# Redesigning an antibody Fv against an acyl carrier protein

The target, an acyl carrier protein from Myxococcota: MTKEEIFEKIQSVLVDSFELDPSCVVPTAHLMDDLDLDSIDAIDLAVAIERETSLDISEEELRSLRIVQDAVDLIERRLAEA

The starting Fv: VH: QVQLVQSGAEVKKPGASVKVSCKASGYTSADYRITWVRQAPGQGLEWMGWISPASGATNYAQRLQGRVTMTTDTSTSTAYMELRSLRSDDTAVYYCARGPDWVPDEDDDDNNPWGQGTLVTVSS VL: DIQMTQSPSSLSASVGDRVTITCRASQSIRYKLNWYQQKPGKAPKLLISAASILLSGVPSRFSGSGSGTDFTLTISSLQPDDFATYYCQQLQSIPRTFGQGTKLEIK

Computed backbone of the complex, before any changes:
């Protein structure tokens, strides 16, 4: 998958499952500060990523995420390792 | 276990400003927010806004926009809330609270500690 | 802003009673609702997060349920320590509005 395809999947998850405004979900958006996500949302995001990609995201990997682009980069890296 | 200790009560006149401090002690994660909430006498809770100490990012309730400034001093682990152009209806107890971590350690208690509150009285 | 409406505004009950407090959001907040207990002169204490998750140290007689717009806090067998004011808070959007509170008094 390309980075653009990965971003579109993450954006779709955030809009559809987290009910966020699509215009707010941009690569530089901060997960907590801009998108107002919390620790329960972090867990739900990991579950949604697993559903979309079959990747099992660890708590440590999830904890490292700050902006939307970080999630895109993590998924790209993990898919390349597979 | 994090504790939040706030500055003492204040009495102010209309038009003045007040700056309330909130000092954190104990271990904290790197990615959390300090939220400010106020409660007028006999009334409910009103969310004022939050600040992220790591980034300095803030978000304020729209009705307070332009009158409130939230800051942090990471060297002293202290957050500040300044409210300007005080009115009598700003009389309240002001609380700071540590917001939830992005992903807390599995051994940590999920309690989100609150400060003890700071009474600010605005009267002629 | 999302409005949070609690019912009832006040309630008198006896030790041992089952108590139900409701909270209604003006639009969907999914499960992003906290319940707080506040005693006079004290800071609020978080009891339940994400509508139903009981925080560590909170007695098991407290429970929360609901999603979308309608939420319930239940105390299965009221104890003397439970007389307080209870608030819900939505965390779906900014401002993170509170309900107006429910004062629970001893009968």
């Amino acid at each position: 998958m390309t980075k653009e395809e990965i971003f579109e999947k993450i954006q779709s998850v955030l809009v559809d499952s987290f009910e966020l405004d699509p215009s707010c979900v941009v690569p530089t958006a901060h997960l907590m500060d801009d998108l107002d996500l919390d620790s329960i949302d972090a867990i739900d995001l990991a579950v949604a990523i697993e559903r979309e990609t079959s990747l099992d995201i660890s708590e440590e990997e999830l904890r490292s995420l700050r902006i939307v682009q970080d999630a895109v980069d993590l998924i790209e890296r993990r898919l390349a390792e597979a | 276990q994090v504790q939040l200790v706030q500055s003492g009560a204040e009495v102010k006149k209309p038009g003045a400003s007040v700056k309330v401090s909130c000092k954190a002690s104990g271990y904290t994660s790197a990615d959390y927010r300090i939220t400010w909430v106020r409660q007028a006498p006999g009334q409910g809770l009103e969310w004022m806004g939050w600040i992220s100490p790591a980034s300095g990012a803030t978000n304020y309730a729209q009705r307070l926009q332009g009158r409130v400034t939230m800051t942090t001093d990471t060297s002293t682990s202290t957050a500040y809330m300044e409210l300007r152009s005080l009115r009598s209806d700003d009389t309240a107890v002001y609380y700071c609270a540590r917001g939830p971590d992005w992903v807390p350690d599995e051994d940590d208690d999920d309690n989100n500690p609150w400060g003890q509150g700071t009474l600010v009285t605005v009267s002629s | 802003d999302i409005q949070m409406t609690q019912s009832p505004s006040s309630l008198s009950a006896s030790v041992g009673d089952r108590v139900t407090i409701t909270c209604r959001a003006s639009q969907s907040i999914r499960y992003k609702l906290n319940w707080y207990q506040q005693k006079p002169g004290k800071a609020p204490k978080l009891l339940i997060s994400a509508a139903s998750i009981l925080l560590s140290g909170v007695p098991s007689r407290f429970s929360g349920s609901g999603s979308g717009t309608d939420f319930t806090l239940t105390i299965s067998s009221l104890q003397p320590d439970d007389f307080a004011t209870y608030y819900c808070q939505q965390l779906q959007s900014i401002p993170r509005t509170f309900g107006q509170g429910t004062k629970l008094e001893i009968k």

The site on the target is rich in acidic residues, including D33, D36, D38, D41 and D44. Among them lie hydrophobic L31, M32, L37, A42 and L62, and the site also includes two arginines, R63 and R66.

Binder residues carry a VH or VL prefix, and unprefixed residues belong to the target. Numbering is sequential along each chain. All structures and outcomes here are computed rather than measured, so real binding may differ.

## Round 1: VH E106→P

The predicted effect of VH E106→P on binding is essentially none. This CDR-H3 glutamate sits near the like-charged target E59, while proline only grazes R63. The apparent repulsion disappears and VH D101 gains a backbone hydrogen bond to S39, but without net benefit. The starting design remains the baseline.

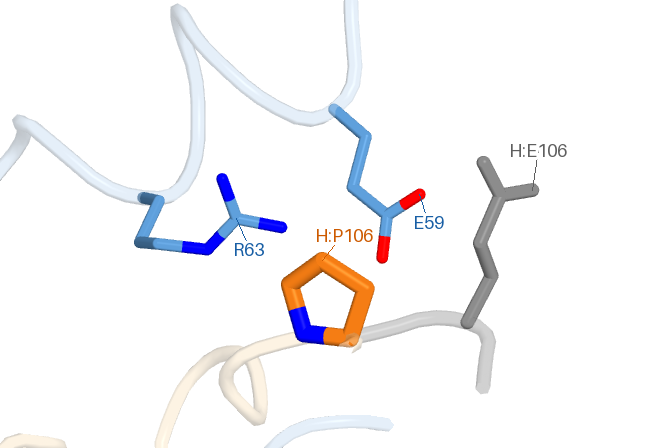
VH E106→P with target E59 and R63, showing the old side chain in gray, the new one in orange and target residues in blue. Dashes in these pictures mark polar contacts in a single prediction; only those that persist from model to model count as bonds in the text.

## Round 2: VH P100→K

With VH P100→K, modelled association seems to hold. The CDR-H3 proline brushes M32, D38 and S39, and lysine stays loosely near M32 and S39. Its charge finds no salt bridge despite the acidic surroundings, and the substitution is not kept.

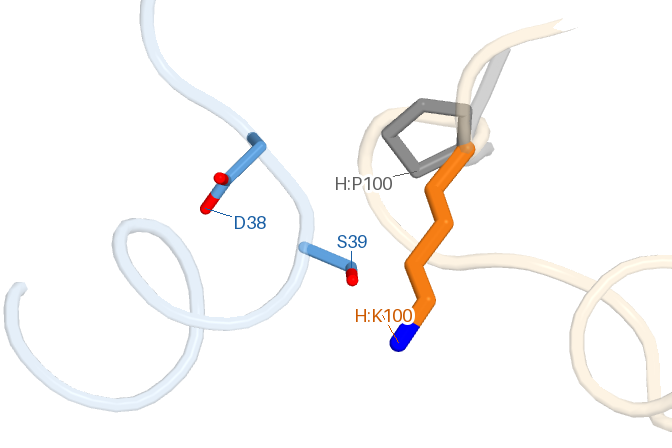
VH P100→K with target D38 and S39.

## Round 3: VH D31→Y

Given VH D31→Y, the variant is expected to roughly equal the baseline. Tyrosine in this CDR-H1 position still rests against R66 but gives up aspartate's salt bridge, suggesting that this charge pair is dispensable. The baseline is unchanged.

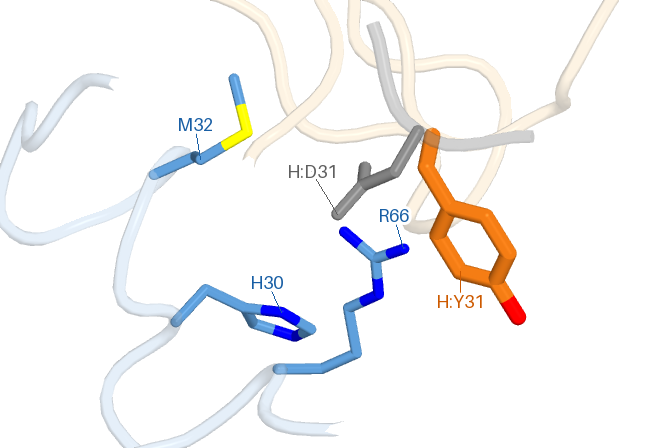
VH D31→Y with target H30, M32 and R66.

## Round 4: VH D105→N

The VH D105→N variant is predicted to bind about equally well. Neutralizing this CDR-H3 aspartate reduces its salt bridge with R63 to a glancing contact, so this pair also appears to contribute little. Aspartate stays.

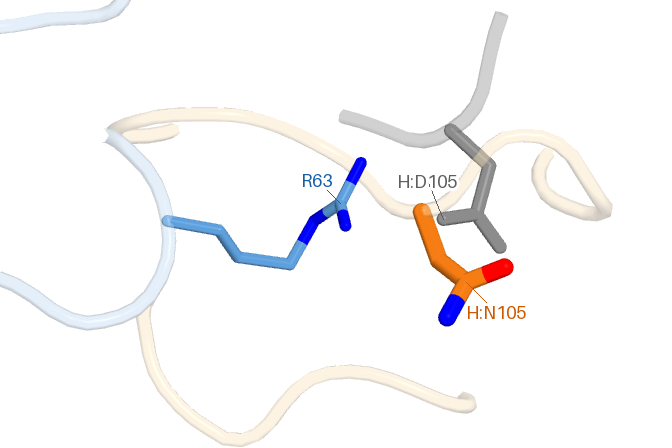
VH D105→N with target R63.

## Round 5: VH R33→L/VH S52→E/VL I94→L

For VH R33→L/VH S52→E/VL I94→L, predicted binding moves sharply downward, and the set is dropped. The Fv can no longer be placed reliably, leaving only the old contacts as clues.

VH R33 in CDR-H1 lies against M32, hydrogen-bonds to its backbone and pairs with D36. Leucine cannot make those polar contacts. Glutamate at VH 52 in CDR-H2 may also repel nearby D33, while VL I94 in CDR-L3 has only a faint contact with D36 to lose. The three effects cannot be separated.

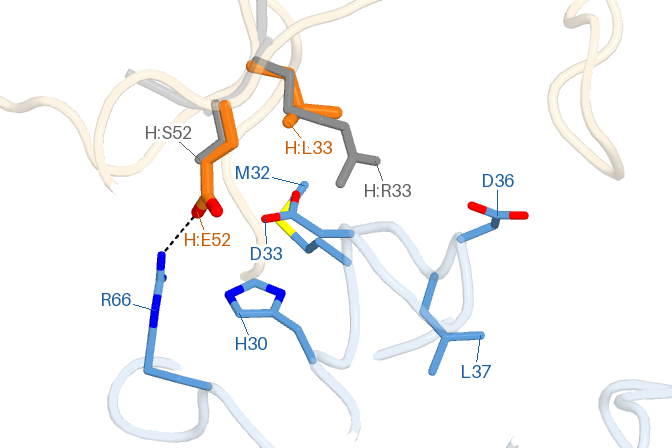
VH R33→L/VH S52→E with target residues including M32, D33 and D36.

## Round 6: VH D101→E

With VH D101→E, modelled association seems to improve. Either acid at this CDR-H3 position merely skims S39, and elsewhere VL R30 loses its packing against F18. The contacts do not explain the gain. This variant becomes the baseline.

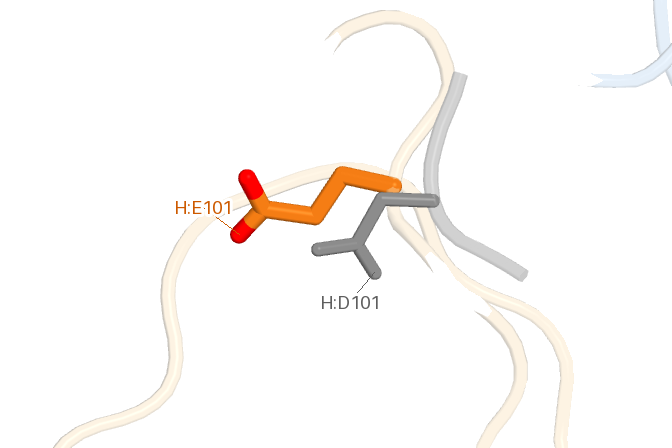
VH D101→E, with no target residue close enough to draw.

## Round 7: VH R33→V/VH P100→W/VH W102→V

Given VH R33→V/VH P100→W/VH W102→V, the variant is expected to fall far short of the baseline. No trustworthy binding arrangement emerges, and it is discarded.

In the baseline, VH W102 of CDR-H3 nestles among L31, M32, L37, D38, A42 and R63 and hydrogen-bonds to the L62 backbone. Valine has neither the ring's broad surface nor its hydrogen-bond donor. That is a plausible cause, but the set also removes the VH R33 salt bridge to D36 and adds bulk at VH 100.

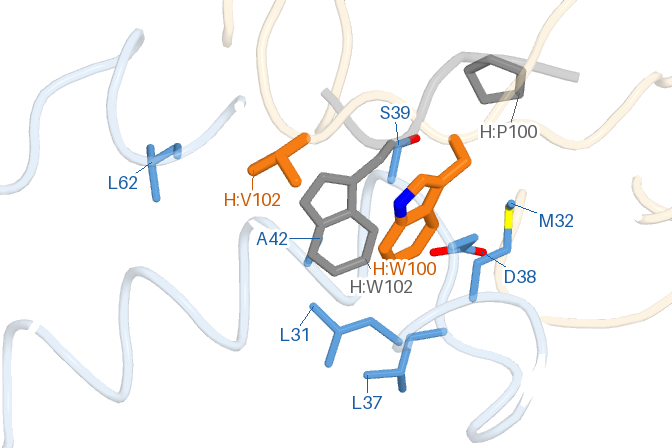
VH W102→V/VH P100→W with target residues including L31, M32, L37, A42 and L62.

## Round 8: VH A54→E/VH S55→T/VL R96→K

For VH A54→E/VH S55→T/VL R96→K, predicted binding moves sharply upward. In CDR-H2, VH A54 has no steady partner, whereas glutamate reaches R66 and forms a salt bridge. VH T55 retains serine's hydrogen bond to D33, and VL K96 in CDR-L3 retains arginine's salt bridge to D36. VH V103 loses a backbone hydrogen bond to R63.

The new charge pair is a tempting explanation, but no substitution here is tested alone. All three enter the baseline.

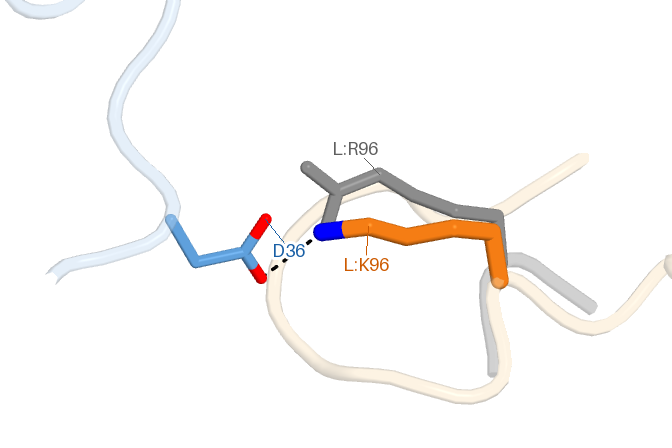
VL R96→K with target D36.

## Round 9: VL R30→Q

The VL R30→Q variant is predicted to bind worse. The CDR-L1 arginine leans on E19 and pairs with D41, while glutamine only brushes F18 and E19. Nearby VL K32 also loses its D38 salt bridge and its packing against D41, although VH P104 gains contact with S39. Positive charge seems valuable opposite this acidic patch, and arginine stays.

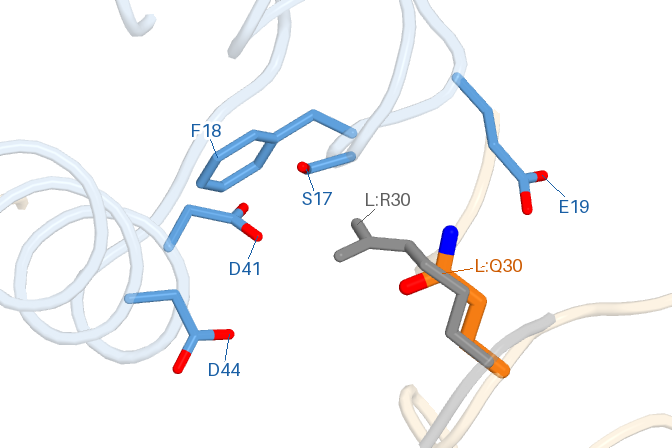
VL R30→Q with target residues including F18, E19 and D41.

## Round 10: VL Y31→M/VL K32→Q/VL I94→R

With VL Y31→M/VL K32→Q/VL I94→R, modelled association seems to deteriorate. In CDR-L1, methionine loses tyrosine's packing against I40 and hydrogen bond to D44. Glutamine trades lysine's salt bridges to D38 and D41 for a hydrogen bond to D41.

VL R94 keeps isoleucine's contact with D36, adding a salt bridge there and a hydrogen bond to the D33 backbone. The CDR-L1 losses probably outweigh these gains, and the set is dropped.

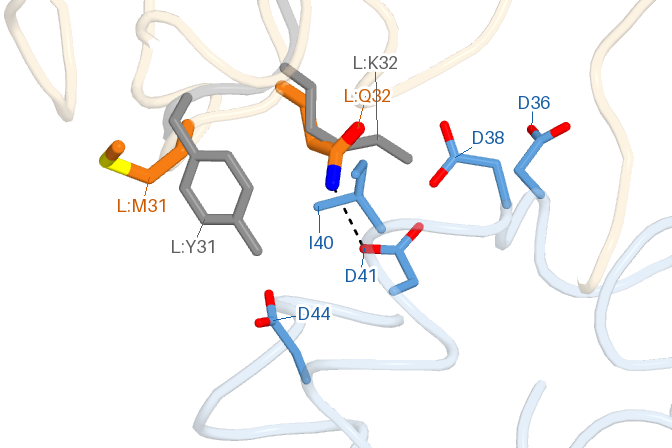
VL K32→Q/VL Y31→M with target residues including D38, I40, D41 and D44.

## Round 11: VH A30→T

Given VH A30→T, the variant is expected to surpass the baseline. Neither residue at this CDR-H1 position contacts the target steadily, so the effect is presumably indirect. In CDR-H3, VH V103 regains its backbone hydrogen bond to R63 and VH P104 settles against S39, while VH W102 loses packing against R63. Threonine is carried forward.

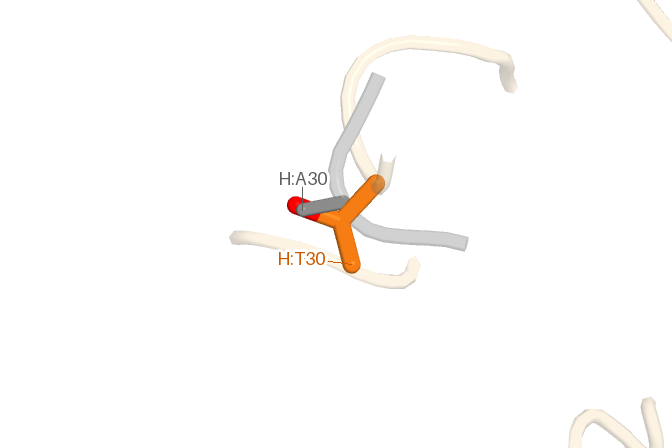
VH A30→T, with no target residue close enough to draw.

## Round 12: VH E54→K/VH P100→S/VL Y31→R

The VH E54→K/VH P100→S/VL Y31→R variant is predicted to bind worse. Reversing the charge at VH 54 abolishes its contact with R66, and serine loosens the packing that VH P100 now makes against M32. VL R31 turns tyrosine's hydrogen bond with D44 into a salt bridge but gives up I40.

Blame cannot be divided, though even an acidic target appears to need positive charges in particular places. The baseline stands.

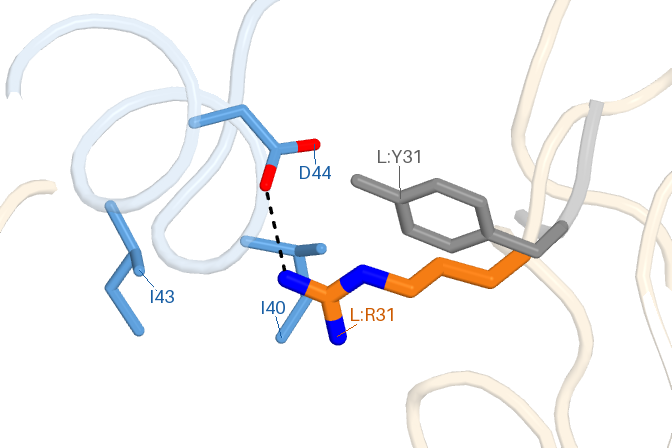
VL Y31→R with target I40, I43 and D44.

## Round 13: VH R33→D

For VH R33→D, predicted binding moves steeply downward. In this baseline the arginine lies against M32 and pairs with target D33. Aspartate loses the packing and puts a negative charge beside that same acid, probably turning attraction into repulsion. Arginine is retained.

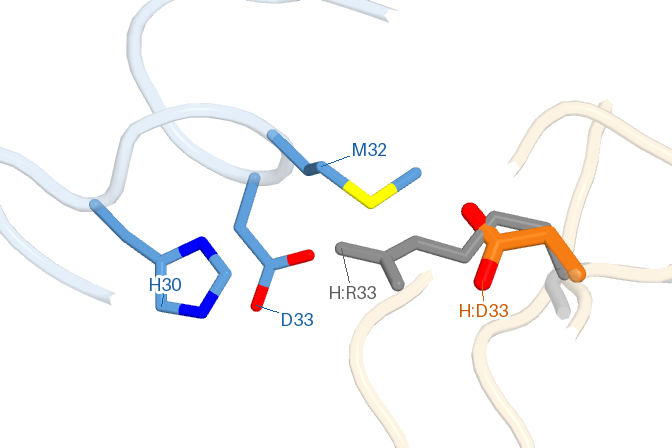
VH R33→D with target H30, M32 and D33.

## Round 14: VH D105→Q

With VH D105→Q, modelled association seems to hold. Both side chains only graze R63, and the salt bridge between VH D31 and R66 disappears without evident cost, echoing round 3. The substitution is not adopted.

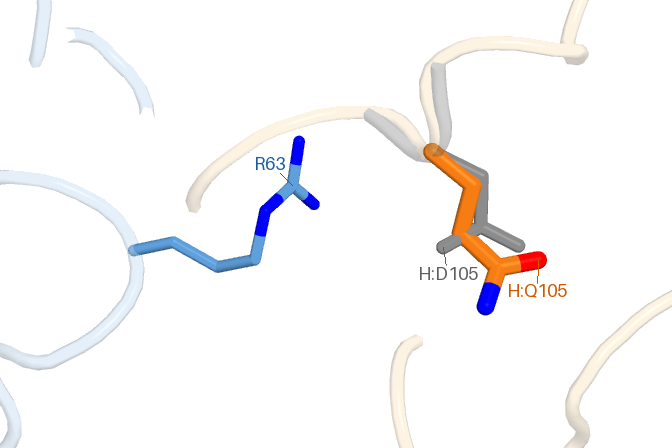
VH D105→Q with target R63.

## Round 15: VH T55→S/VH P104→V/VL K32→R

Given VH T55→S/VH P104→V/VL K32→R, the variant is expected to fall short of the baseline. VL R32 preserves the salt bridges to D38 and D41 and adds a hydrogen bond to the D36 backbone. However, serine loses threonine's hydrogen bond to D33, and valine loosens proline's contact with S39.

The backbone hydrogen bonds from VH 103 and VH 104 to R63 also vanish, perhaps because proline helps shape CDR-H3. No single cause is isolated, and the set is dropped.

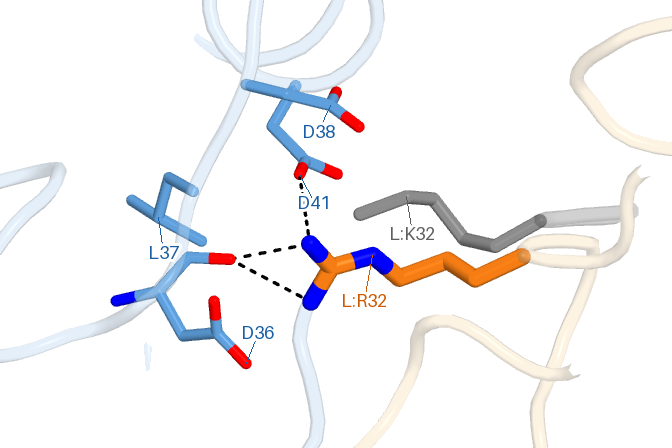
VL K32→R with target D36, L37, D38 and D41.

## Round 16: VH P100→V

The VH P100→V variant is predicted to bind far worse. Proline's packing against M32 gives way to faint contacts with M32 and D38. VH R33 also leaves M32 and switches its salt bridge from D33 to D36.

Lysine is tolerated here in round 2, albeit in an earlier baseline, so losing proline may not be the whole problem. Valine's branching close to the backbone may suit this loop poorly. Proline stays.

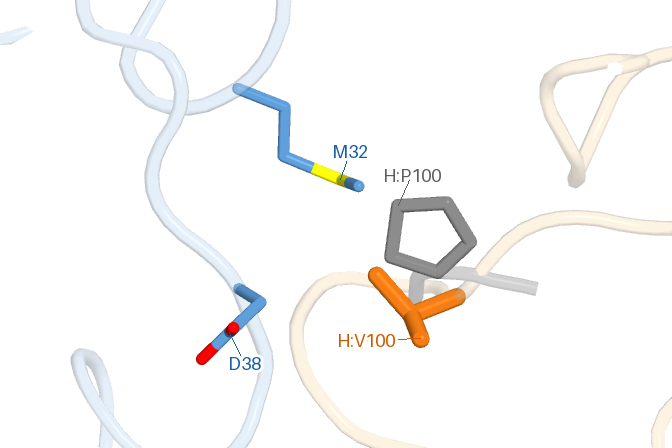
VH P100→V with target M32 and D38.

## The resulting design

The best design comes from round 11. It carries VH A30→T/VH A54→E/VH S55→T/VH D101→E/VL R96→K and is predicted to bind far better than the start, with a confidently modelled interface.

Its sequence: VH: QVQLVQSGAEVKKPGASVKVSCKASGYTSTDYRITWVRQAPGQGLEWMGWISPETGATNYAQRLQGRVTMTTDTSTSTAYMELRSLRSDDTAVYYCARGPEWVPDEDDDDNNPWGQGTLVTVSS VL: DIQMTQSPSSLSASVGDRVTITCRASQSIRYKLNWYQQKPGKAPKLLISAASILLSGVPSRFSGSGSGTDFTLTISSLQPDDFATYYCQQLQSIPKTFGQGTKLEIK

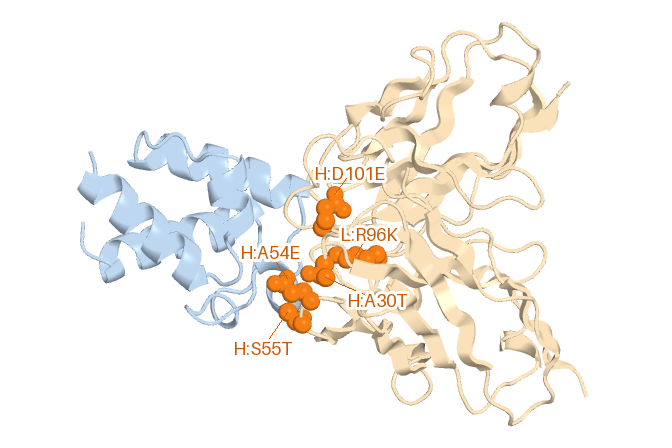
The final complex, with the target in pale blue, the binder in pale orange and side chains that differ from the start as orange spheres.

## What this target wants

The predictions favor a hydrophobic anchor surrounded by matched charges. A large aromatic, VH W102, covers L31, M32, L37, A42, L45 and L62, although it is never substituted alone. VH P100 rests against M32, while the backbones of VH V103 and VH P104 hold R63.

Positive side chains are favored opposite the aspartates: VH R33 at D33, VL R30 at D41, VL K32 at D38 and D41, and VL K96 at D36. VL Y31 offers a ring to I40 and a hydrogen bond to D44. The favored CDR-H2 combination pairs an acid at VH 54 with R66 and threonine at VH 55 with D33. VH T30 and VH E101 improve predicted binding for less obvious reasons, while VH 31, VH 105 and VH 106 tolerate the substitutions tried.

The predictions argue against an acid at VH 33, valine at VH 100 and removing positive charge from CDR-L1. They also caution against trading existing packing for an extra salt bridge.